Designing a nanobody against a Vibrio cholerae transferase

This site asks a binder to satisfy several kinds of chemistry at once: helices that mix acidic, polar and aliphatic side chains, a hydrophobic stretch of strand, and loops that include a histidine-bearing N-terminus. It belongs to the probable apo-citrate lyase phosphoribosyl-dephospho-CoA transferase of Vibrio cholerae serotype O1, and the binder is a 119-residue nanobody. All structures and binding effects here are computed, not measured.

Target sequence: MSHHPDLSVSLDQLLLRKEVRVRQQGEWLKRHSLPLVSFTVNMPGAVKLNAASQTVMDAGMRAIQELCQKTGWRQVACQLLVEKTGPEAFVVIQAPSASMLKKAMMKIEREHPLGRLMDLDVIDVDGHIISRQGAQLPRRRCLLCERDAVICARSRRHSVEALLAKIEEMTHDYSCCA

Starting nanobody: EVQLLESGGGEVQPGGSLRLSCAASGFTFSGSVMSWYRQAPGKQREWVSHIFLFGLTYYAESVKGRFTISRDNAKNTLYLQMSSLRAEDTAVYYCARLSPVRLTKVDVWGQGTLVTVKP

Here is the predicted structure of the unmutated complex.
Amino acid sequence: MSHHPDLSVSLDQLLLRKEVRVRQQGEWLKRHSLPLVSFTVNMPGAVKLNAASQTVMDAGMRAIQELCQKTGWRQVACQLLVEKTGPEAFVVIQAPSASMLKKAMMKIEREHPLGRLMDLDVIDVDGHIISRQGAQLPRRRCLLCERDAVICARSRRHSVEALLAKIEEMTHDYSCCA
Amino acid sequence: EVQLLESGGGEVQPGGSLRLSCAASGFTFSGSVMSWYRQAPGKQREWVSHIFLFGLTYYAESVKGRFTISRDNAKNTLYLQMSSLRAEDTAVYYCARLSPVRLTKVDVWGQGTLVTVKP
């Protein structure tokens, strides 16, 4: 096969993107004065933008839209950002409280077929990220072994190749059955 | 059956333009990263362009500014608009669907369509 473009991202690029994201979160909160969902995709390895990560973003945005329809919470604004560092979204939702919004987001993460690949952070109007501990909610689980995801990743229990194969299976199954 | 069928190849003079099409069937086209590759006589197949689900595009340096990749999800069709064609663009052009997780792995190749830029 011929030369392919290098769409790998470095740690420095990811840290810079995170810094910019935090600034953007502040701008959205200032503009709307409502809780903010900051949506990123958990993708192992150096390539963050691919069909799988975009499929996860599309699925999550649909799940949020469905949540708003069922609850009567109004989606006030949203923005989708697609860069080499992966797809991201900001969603402003008029929910009764940031805590209730976080509980609903974590329900999506837990119950949606692709939810374990979704990182749906909720930031209150004061700029504070609502933690899982503060909302008395369970920690995120590993894709392969049901251990705590942070602990499993830190110990490097699974290869990047095994994680990517699982993600490929998950997104294929979702796309074929949707 | 998963298929990619290219069309629009032909002969053109230097500086000319062509539009290639790739009709896709048998899979969820809108959920795929799609690509064009090309293979000149006696050379290895080389990457030309990618287009992602939300429309973000990437190009090989040799074609940047002259070629435009696009997609029409309603028609399950991928396009490559080629302009300012040069002799070195002569090749068989292939439509490709990429692995969902590995951008360097092609899951499905098309048949190819020949583009000849006459000197």
């Amino acid at each position: 096969m011929s030369h392919h473009p290098d769409l790998s991202v470095s740690l420095d690029q990811l840290l810079l993107r995170k810094e910019v994201r935090v600034r953007q979160q502040g701008e959205w909160l200032k503009r709307h004065s409502l809780p903010l969902v900051s949506f990123t995709v958990n993708m192992p390895g150096a390539v963050k933008l691919n069909a799988a990560s975009q499929t996860v973003m599309d699925a999550g945005m649909r799940a949020i839209q469905e949540l708003c329809q069922k609850t009567g919470w109004r989606q006030v604004a949203c923005q989708l950002l697609v860069e080499k560092t992966g797809p991201e979204a900001f969603v402003v939702i008029q929910a009764p409280s940031a805590s209730m919004l976080k509980k609903a987001m974590m329900k999506i993460e837990r119950e949606h077929p692709l939810g374990r690949l979704m990182d749906l952070d909720v930031i209150d109007v004061d700029g504070h990220i609502i933690s899982r501990q503060g909302a008395q909610l369970p920690r995120r689980r590993c894709l392969l072994c049901e251990r705590d995801a942070v602990i499993c990743a830190r110990s490097r229990r699974h290869s990047v190749e095994a994680l990517l194969a699982k993600i490929e299976e998950m997104t294929h199954d979702y796309s074929c059955c949707a | 059956e998963v298929q990619l069928l290219e069309s629009g190849g032909g002969e053109v003079q230097p500086g000319g333009s062509l539009r290639l099409s790739c009709a896709a069937s048998g899979f969820t086209f809108s959920g795929s990263v799609m690509s064009w590759y090309r293979q000149a006589p006696g050379k290895q197949r080389e990457w030309v362009s990618h287009i992602f689900l939300f429309g973000l595009t990437y190009y090989a340096e040799s074609v940047k500014g002259r070629f435009t990749i696009s997609r029409d999800n309603a028609k399950n069709t991928l396009y490559l608009q080629m302009s300012s064609l040069r002799a070195e663009d002569t090749a068989v052009y292939y439509c490709a669907r990429l692995s969902p997780v590995r951008l360097t792995k092609v899951d499905v190749w098309g048949q190819g369509t020949l583009v000849t830029v006459k000197p």

Numbering runs sequentially along each chain rather than by an antibody scheme. Every mutant is made from the best design so far and compared with it.

The first mutant, L53N in CDR2, ranks about the same as the start. Leucine lies against target A51 and Q54, with a backbone hydrogen bond to Q54. Asparagine gives up A51 but still touches and hydrogen-bonds to Q54, which may be why a polar residue is tolerated. The starting design stays.

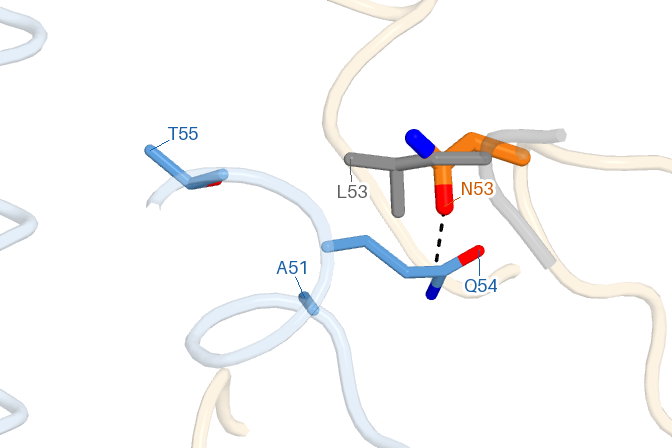
L53N beside target A51, Q54 and T55, with the old side chain gray, the new one orange and target residues blue. In every panel, a dashed line is a polar contact in that particular model; the text follows the consensus of the predictions, so the two can differ.

F54I/P100R/L103I, spanning CDR2 and CDR3, also leaves predicted affinity essentially unchanged. The binder's F54 covers target Q54, M57, L80 and V82, whereas isoleucine reaches only V82. Arginine at 100 extends to target T171 and H172, and I103 keeps the leucine's contacts. A loss in one loop may offset a gain in the other, and the mutant is set aside.

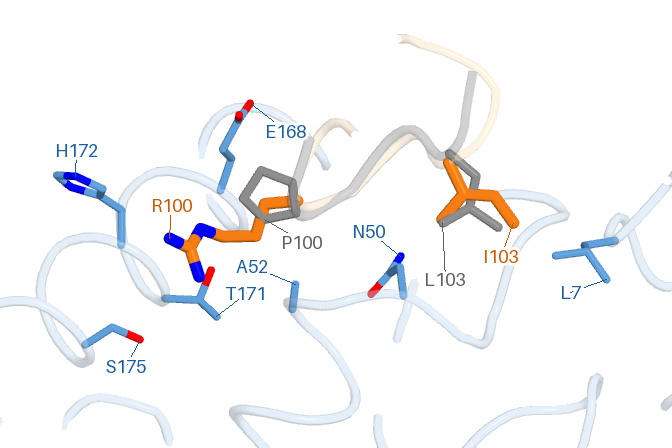
P100R and L103I among target L7, N50, E168, T171 and H172.

With P100R/T104S, both in CDR3, the modelled interaction gets stronger. Arginine preserves the main-chain hydrogen bonds to target A51 and A52, lies along E168 and H172, and adds hydrogen bonds to T55, T171 and S175. Serine at 104 largely lets go of target H4, while the binder's R102 gains a salt bridge to target E161. The arginine looks the likelier contributor, though the mutations are not separated. Both are carried forward.

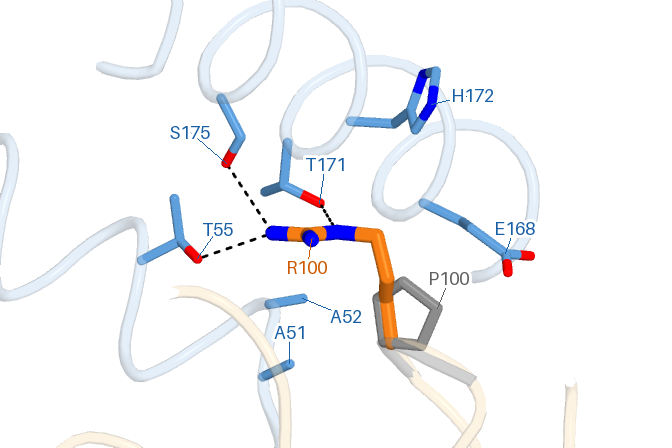
P100R with target A51, A52, T55, T171 and S175.

F54I/L56I/L103I ranks worse and is dropped. In CDR2, I54 loses the ring's contacts with target M57 and L80, while position 56 meets target V82 as before. In CDR3, I103 loses target V47 and a backbone hydrogen bond to H4, and the salt bridge to E161 disappears. Thinner hydrophobic packing in both loops is a plausible cause.

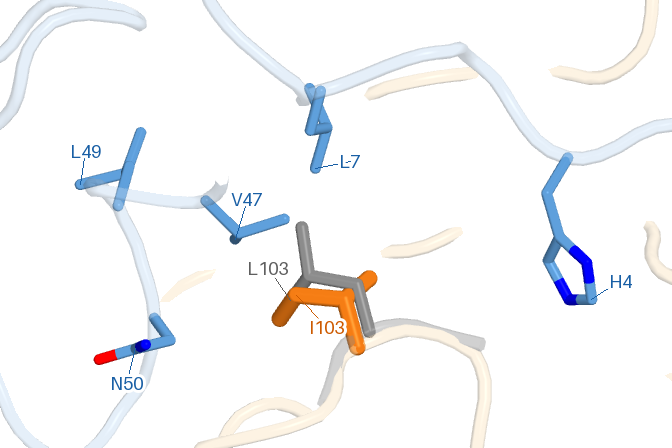
L103I near target H4, L7, V47, L49 and N50.

Computed binding goes down sharply for F52E/R102K. In the parent, F52 of CDR2 rests against target L7, L49 and Q54, and R102 pairs with target E161. The mutant cannot be placed reliably, so its contacts are unknown. A carboxylate among leucines would be costly, but the lysine may contribute too. Neither is kept.

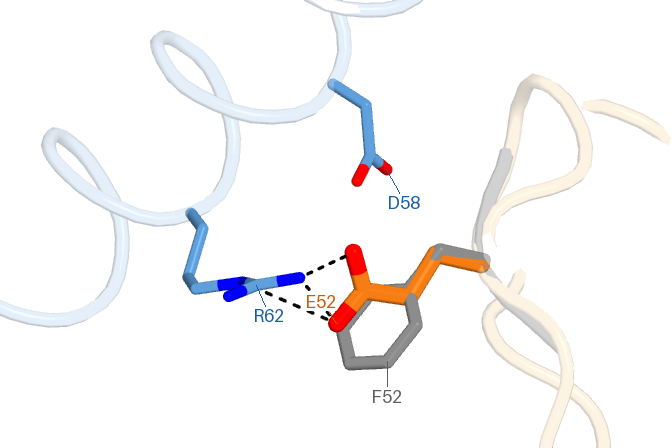
F52E, with the old binder laid onto the new pose and target D58 and R62 drawn.

F54L on its own lowers predicted affinity. Leucine still reaches target Q54, L80 and V82, but no longer M57, and CDR3 loses its contact with target L164. Hydrophobicity alone seems insufficient here, perhaps because a broad ring spans the patch better than a branched chain. Phenylalanine stays.

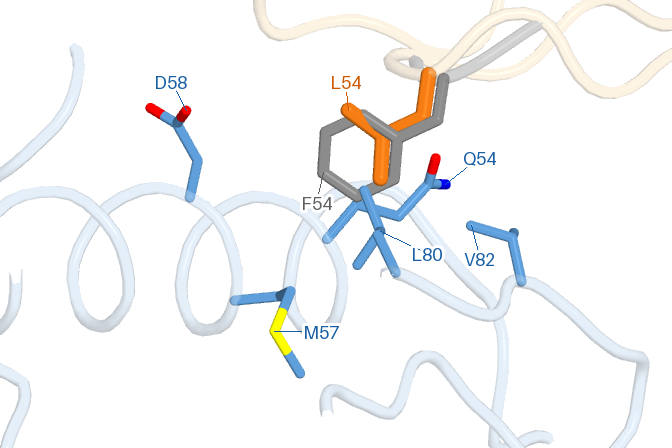
F54L against target Q54, M57, D58, L80 and V82.

R100T/V101H/R102K, a run of neighbors in CDR3, ranks far worse and is discarded. The original residues supply hydrogen bonds to target T55, T171 and S175, packing against M43, L164 and E168, and the salt bridge to E161. No trustworthy arrangement emerges for the mutant, so the contacts cannot say which replacement does the damage.

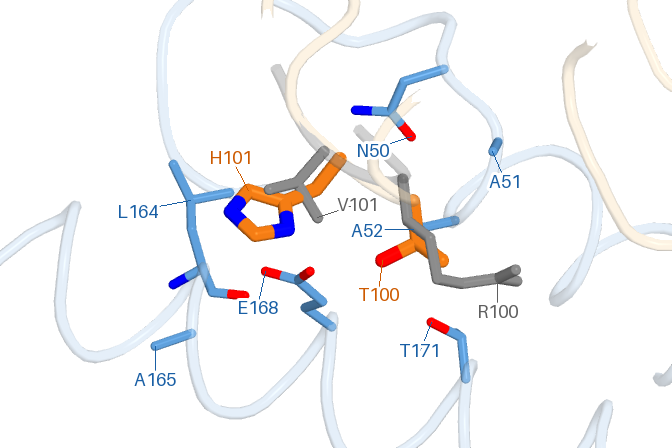
R100T and V101H near target N50, A51, L164, E168 and T171.

For L53F/F54I/R100S, the modelled interaction gets much weaker. These mutations alter the CDR2 pair that meets target Q54 and remove the arginine that reaches target T171 and S175. Again the binder's placement is too uncertain to interpret, and the best design so far is unchanged.

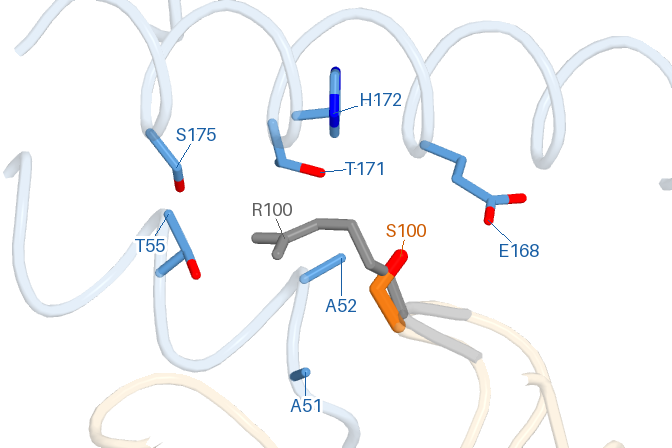
R100S with target A51, A52, T55, T171 and S175.

Next is G31L in CDR1, and computed binding goes up. Glycine only grazes target A51 and T55, whereas leucine reaches D58 and S175. The side chain probably fills vacant space between these helical segments of the target. The gain comes despite losing the salt bridge to target E161 and the backbone hydrogen bond from binder F54 to target Q54, so neither appears essential. G31L is carried forward.

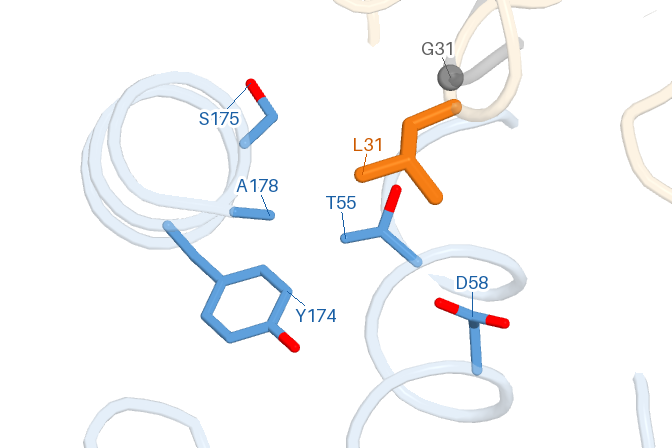
G31L among target T55, D58, Y174, S175 and A178.

R100S, now alone, ranks worse. Serine retains the main-chain bonds to target A51 and A52 and a hydrogen bond to T171, but loses the bond to T55 and the packing along E168 and H172. The binder's L31 also shifts from target D58 toward Y174. In this setting the arginine seems to supply something that serine does not replace, and it is retained.

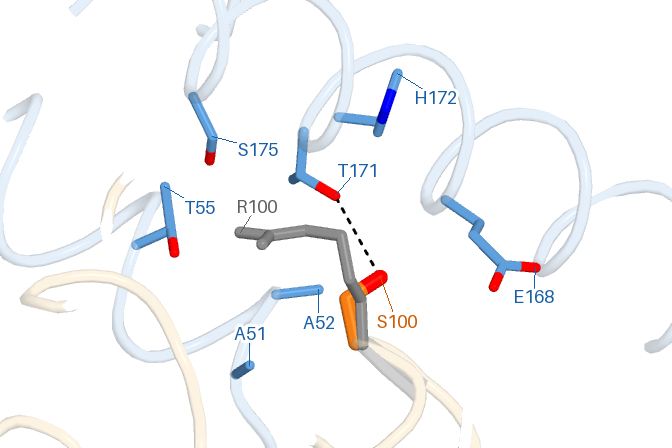
R100S beside target A52, T55, E168, T171 and H172.

Predicted affinity holds roughly level with R100L/L103I. Leucine at 100 cannot make the arginine's side-chain hydrogen bonds, yet it keeps the main-chain bonds and still lies along target E168 and H172. I103 loses target V47, while framework Y37 picks up target H4. This suggests that a positive charge at 100 is dispensable, but the mutant is not adopted.

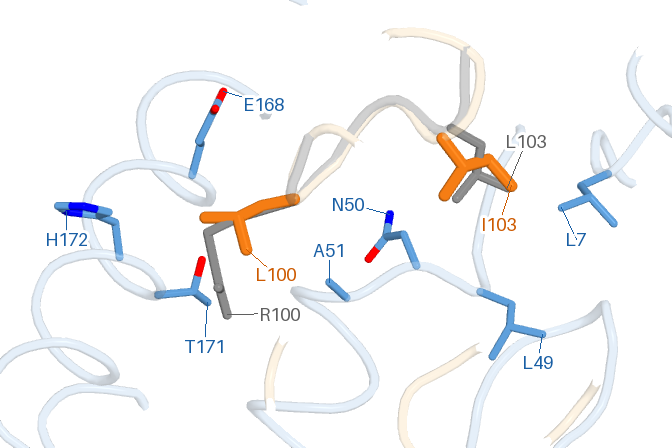
R100L and L103I near target L7, N50, E168, T171 and H172.

R100A/L103P/S104T makes the modelled interaction stronger. Alanine keeps only the main-chain bonds to target A51 and A52. Proline holds target L7 and V47 while releasing N50, and the restored threonine meets target H4, which framework Y37 now also touches and hydrogen-bonds to. Proline may stiffen CDR3 in a useful shape, and a better hold on the target's N-terminus may outweigh the lost arginine contacts. The credit belongs to the combination, which becomes the best design so far.

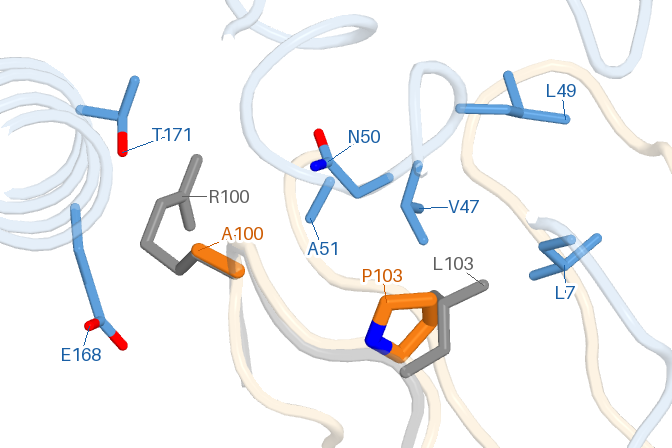
R100A and L103P with target L7, V47, N50, A51 and E168.

On this background, F54L sends computed binding down steeply. Phenylalanine spans target Q54, M57, D58, L80 and V82. Leucine makes a backbone hydrogen bond to Q54, but its packing shrinks to L80 and V82. The ring's value apparently lies in bridging the target's helix and strand, and the mutation is rejected.

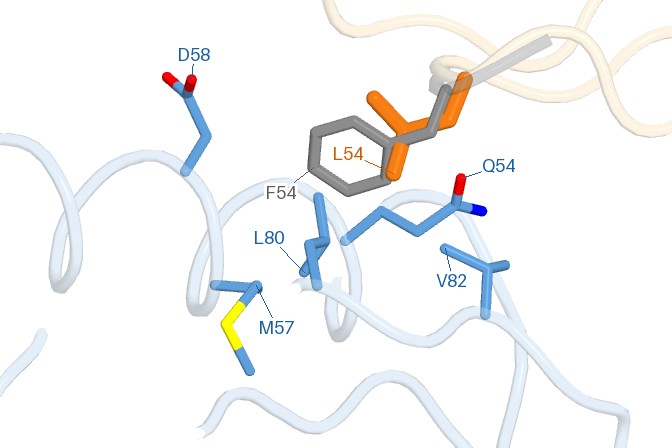
F54L facing target Q54, M57, D58, L80 and V82.

Predicted affinity is far lower for A100K/V101Y in CDR3. In the parent, these small residues make backbone hydrogen bonds with target N50, A51 and A52, and the valine fits against L164 and E168. The mutant has no dependable binding geometry. Since position 100 has accommodated a long arginine, crowding by tyrosine is a reasonable but untested guess. Neither mutation is kept.

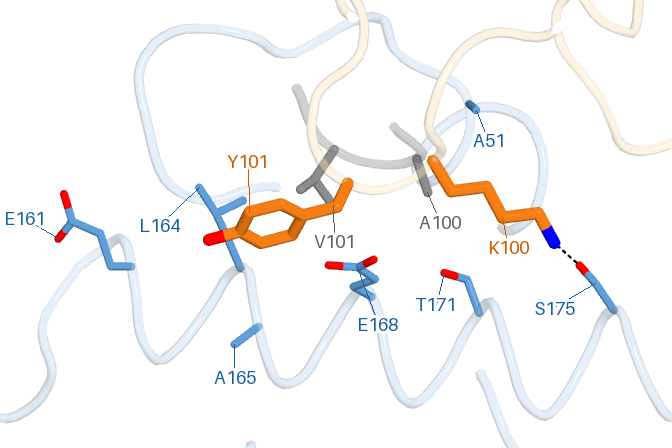
A100K and V101Y near target A51, L164, A165, E168 and T171.

The mutant F54W/R102F ranks worse and is left behind. Tryptophan touches the same target residues as the phenylalanine it replaces, and F102 settles against target L164, which the arginine only brushed. The contacts do not explain the decline, and it cannot be assigned to either mutation.

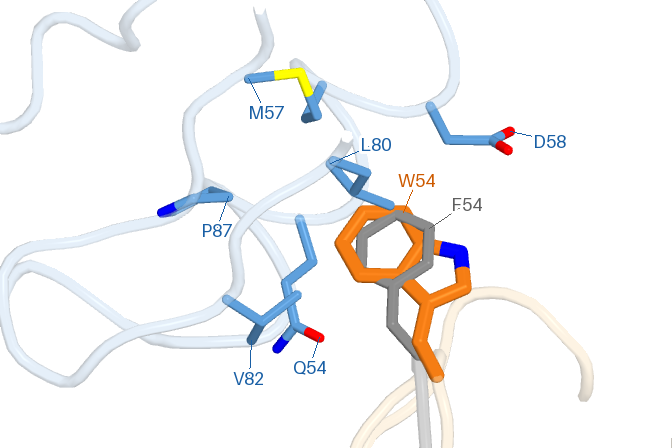
F54W among target Q54, M57, D58, L80, V82 and P87.

With L53F/F54L, which swaps adjacent CDR2 side chains, the modelled interaction gets weaker. The ring at 53 reaches target M57, V82 and P87 but leaves A51, and L54 retains only target L80 and V82. CDR1 also loses its hold on target S175. An aromatic residue next door does not seem to substitute for one at 54, so the original order stays.

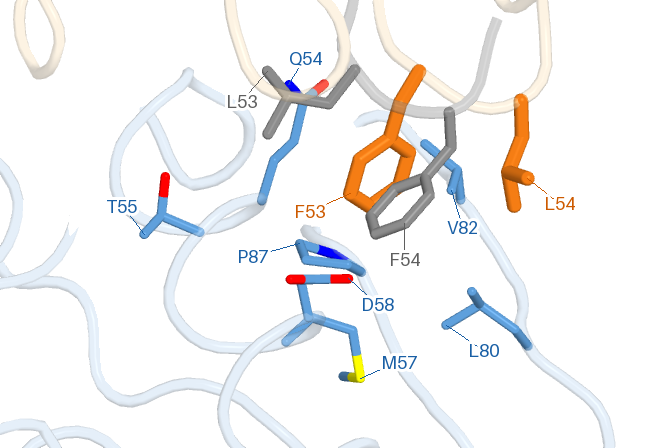
L53F and F54L beside target Q54, M57, L80, V82 and P87.

The reversion L31G lowers computed binding. Leucine sits against target T55 and S175, whereas glycine makes only glancing contact with A51 and T55. The hydrogen bond from binder T28 to the backbone of target S175 goes as well. This agrees with the earlier forward mutation and supports a space-filling role for L31, which is retained.

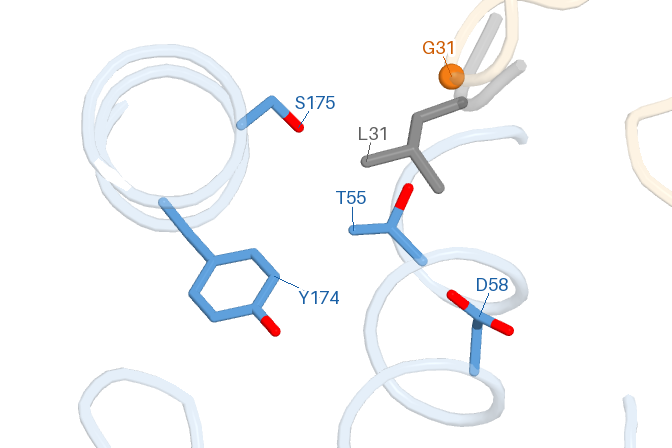
L31G with target T55, D58, Y174 and S175.

F54I/A100R/P103I ranks far worse. Isoleucine at 54 keeps target L80 and V82 but loses Q54, M57 and D58. Arginine reaches target T171, H172 and S175, and I103 adds target N50, yet these extra contacts do not compensate. Loss of the ring, of the proline's constraint, or of both could be responsible, and the mutant is discarded.

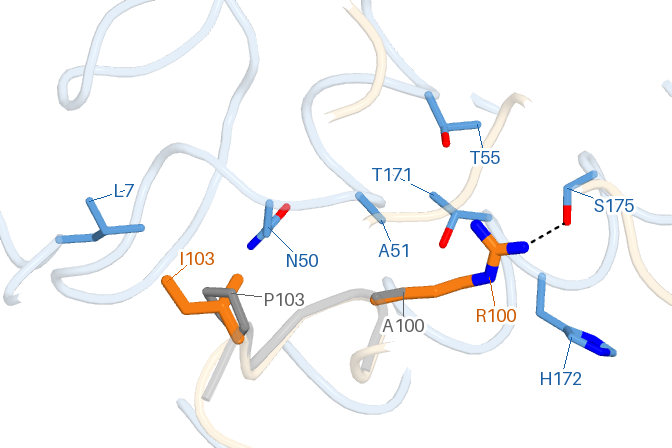
A100R and P103I near target L7, N50, A51, T171, H172 and S175.

The best design overall is the one produced by R100A/L103P/S104T. Its net difference from the start is G31L/P100A/L103P, since position 104 has returned to threonine. It ranks far better than the starting nanobody, and its interface is predicted with confidence.

Final sequence: EVQLLESGGGEVQPGGSLRLSCAASGFTFSLSVMSWYRQAPGKQREWVSHIFLFGLTYYAESVKGRFTISRDNAKNTLYLQMSSLRAEDTAVYYCARLSAVRPTKVDVWGQGTLVTVKP

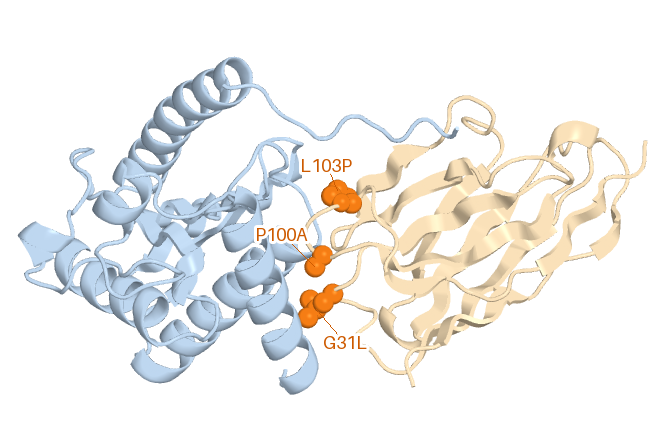
The whole final complex, with the target pale blue, the binder pale orange and the side chains of G31L/P100A/L103P as orange spheres.

The predictions favor a binder with phenylalanine at 54, bridging target M57 and its helical neighbors to L80 and V82, and leucine at 31, filling the space by target T55 and S175. Single mutations support both choices. Alongside them, binder F52 and L53 cover target L49, A51 and Q54, with asparagine tolerated at 53, while the aromatic Y37, W47 and Y58 hold the target's N-terminal segment.

In CDR3, the predictions favor backbone hydrogen bonds from positions 100 and 101 to target N50, A51 and A52, with a compact valine at 101 against target L164. Arginine ranks above serine at 100, but the preferred combination is a small alanine there, proline at 103 against target L7 and V47, and threonine at 104 against target H4. The salt bridge from R102 appears optional. The clearest things to avoid are an aliphatic residue at 54 and glycine at 31. A negative charge at 52 and a bulky ring at 101 are also suspect, although they appear only in combination with other mutations.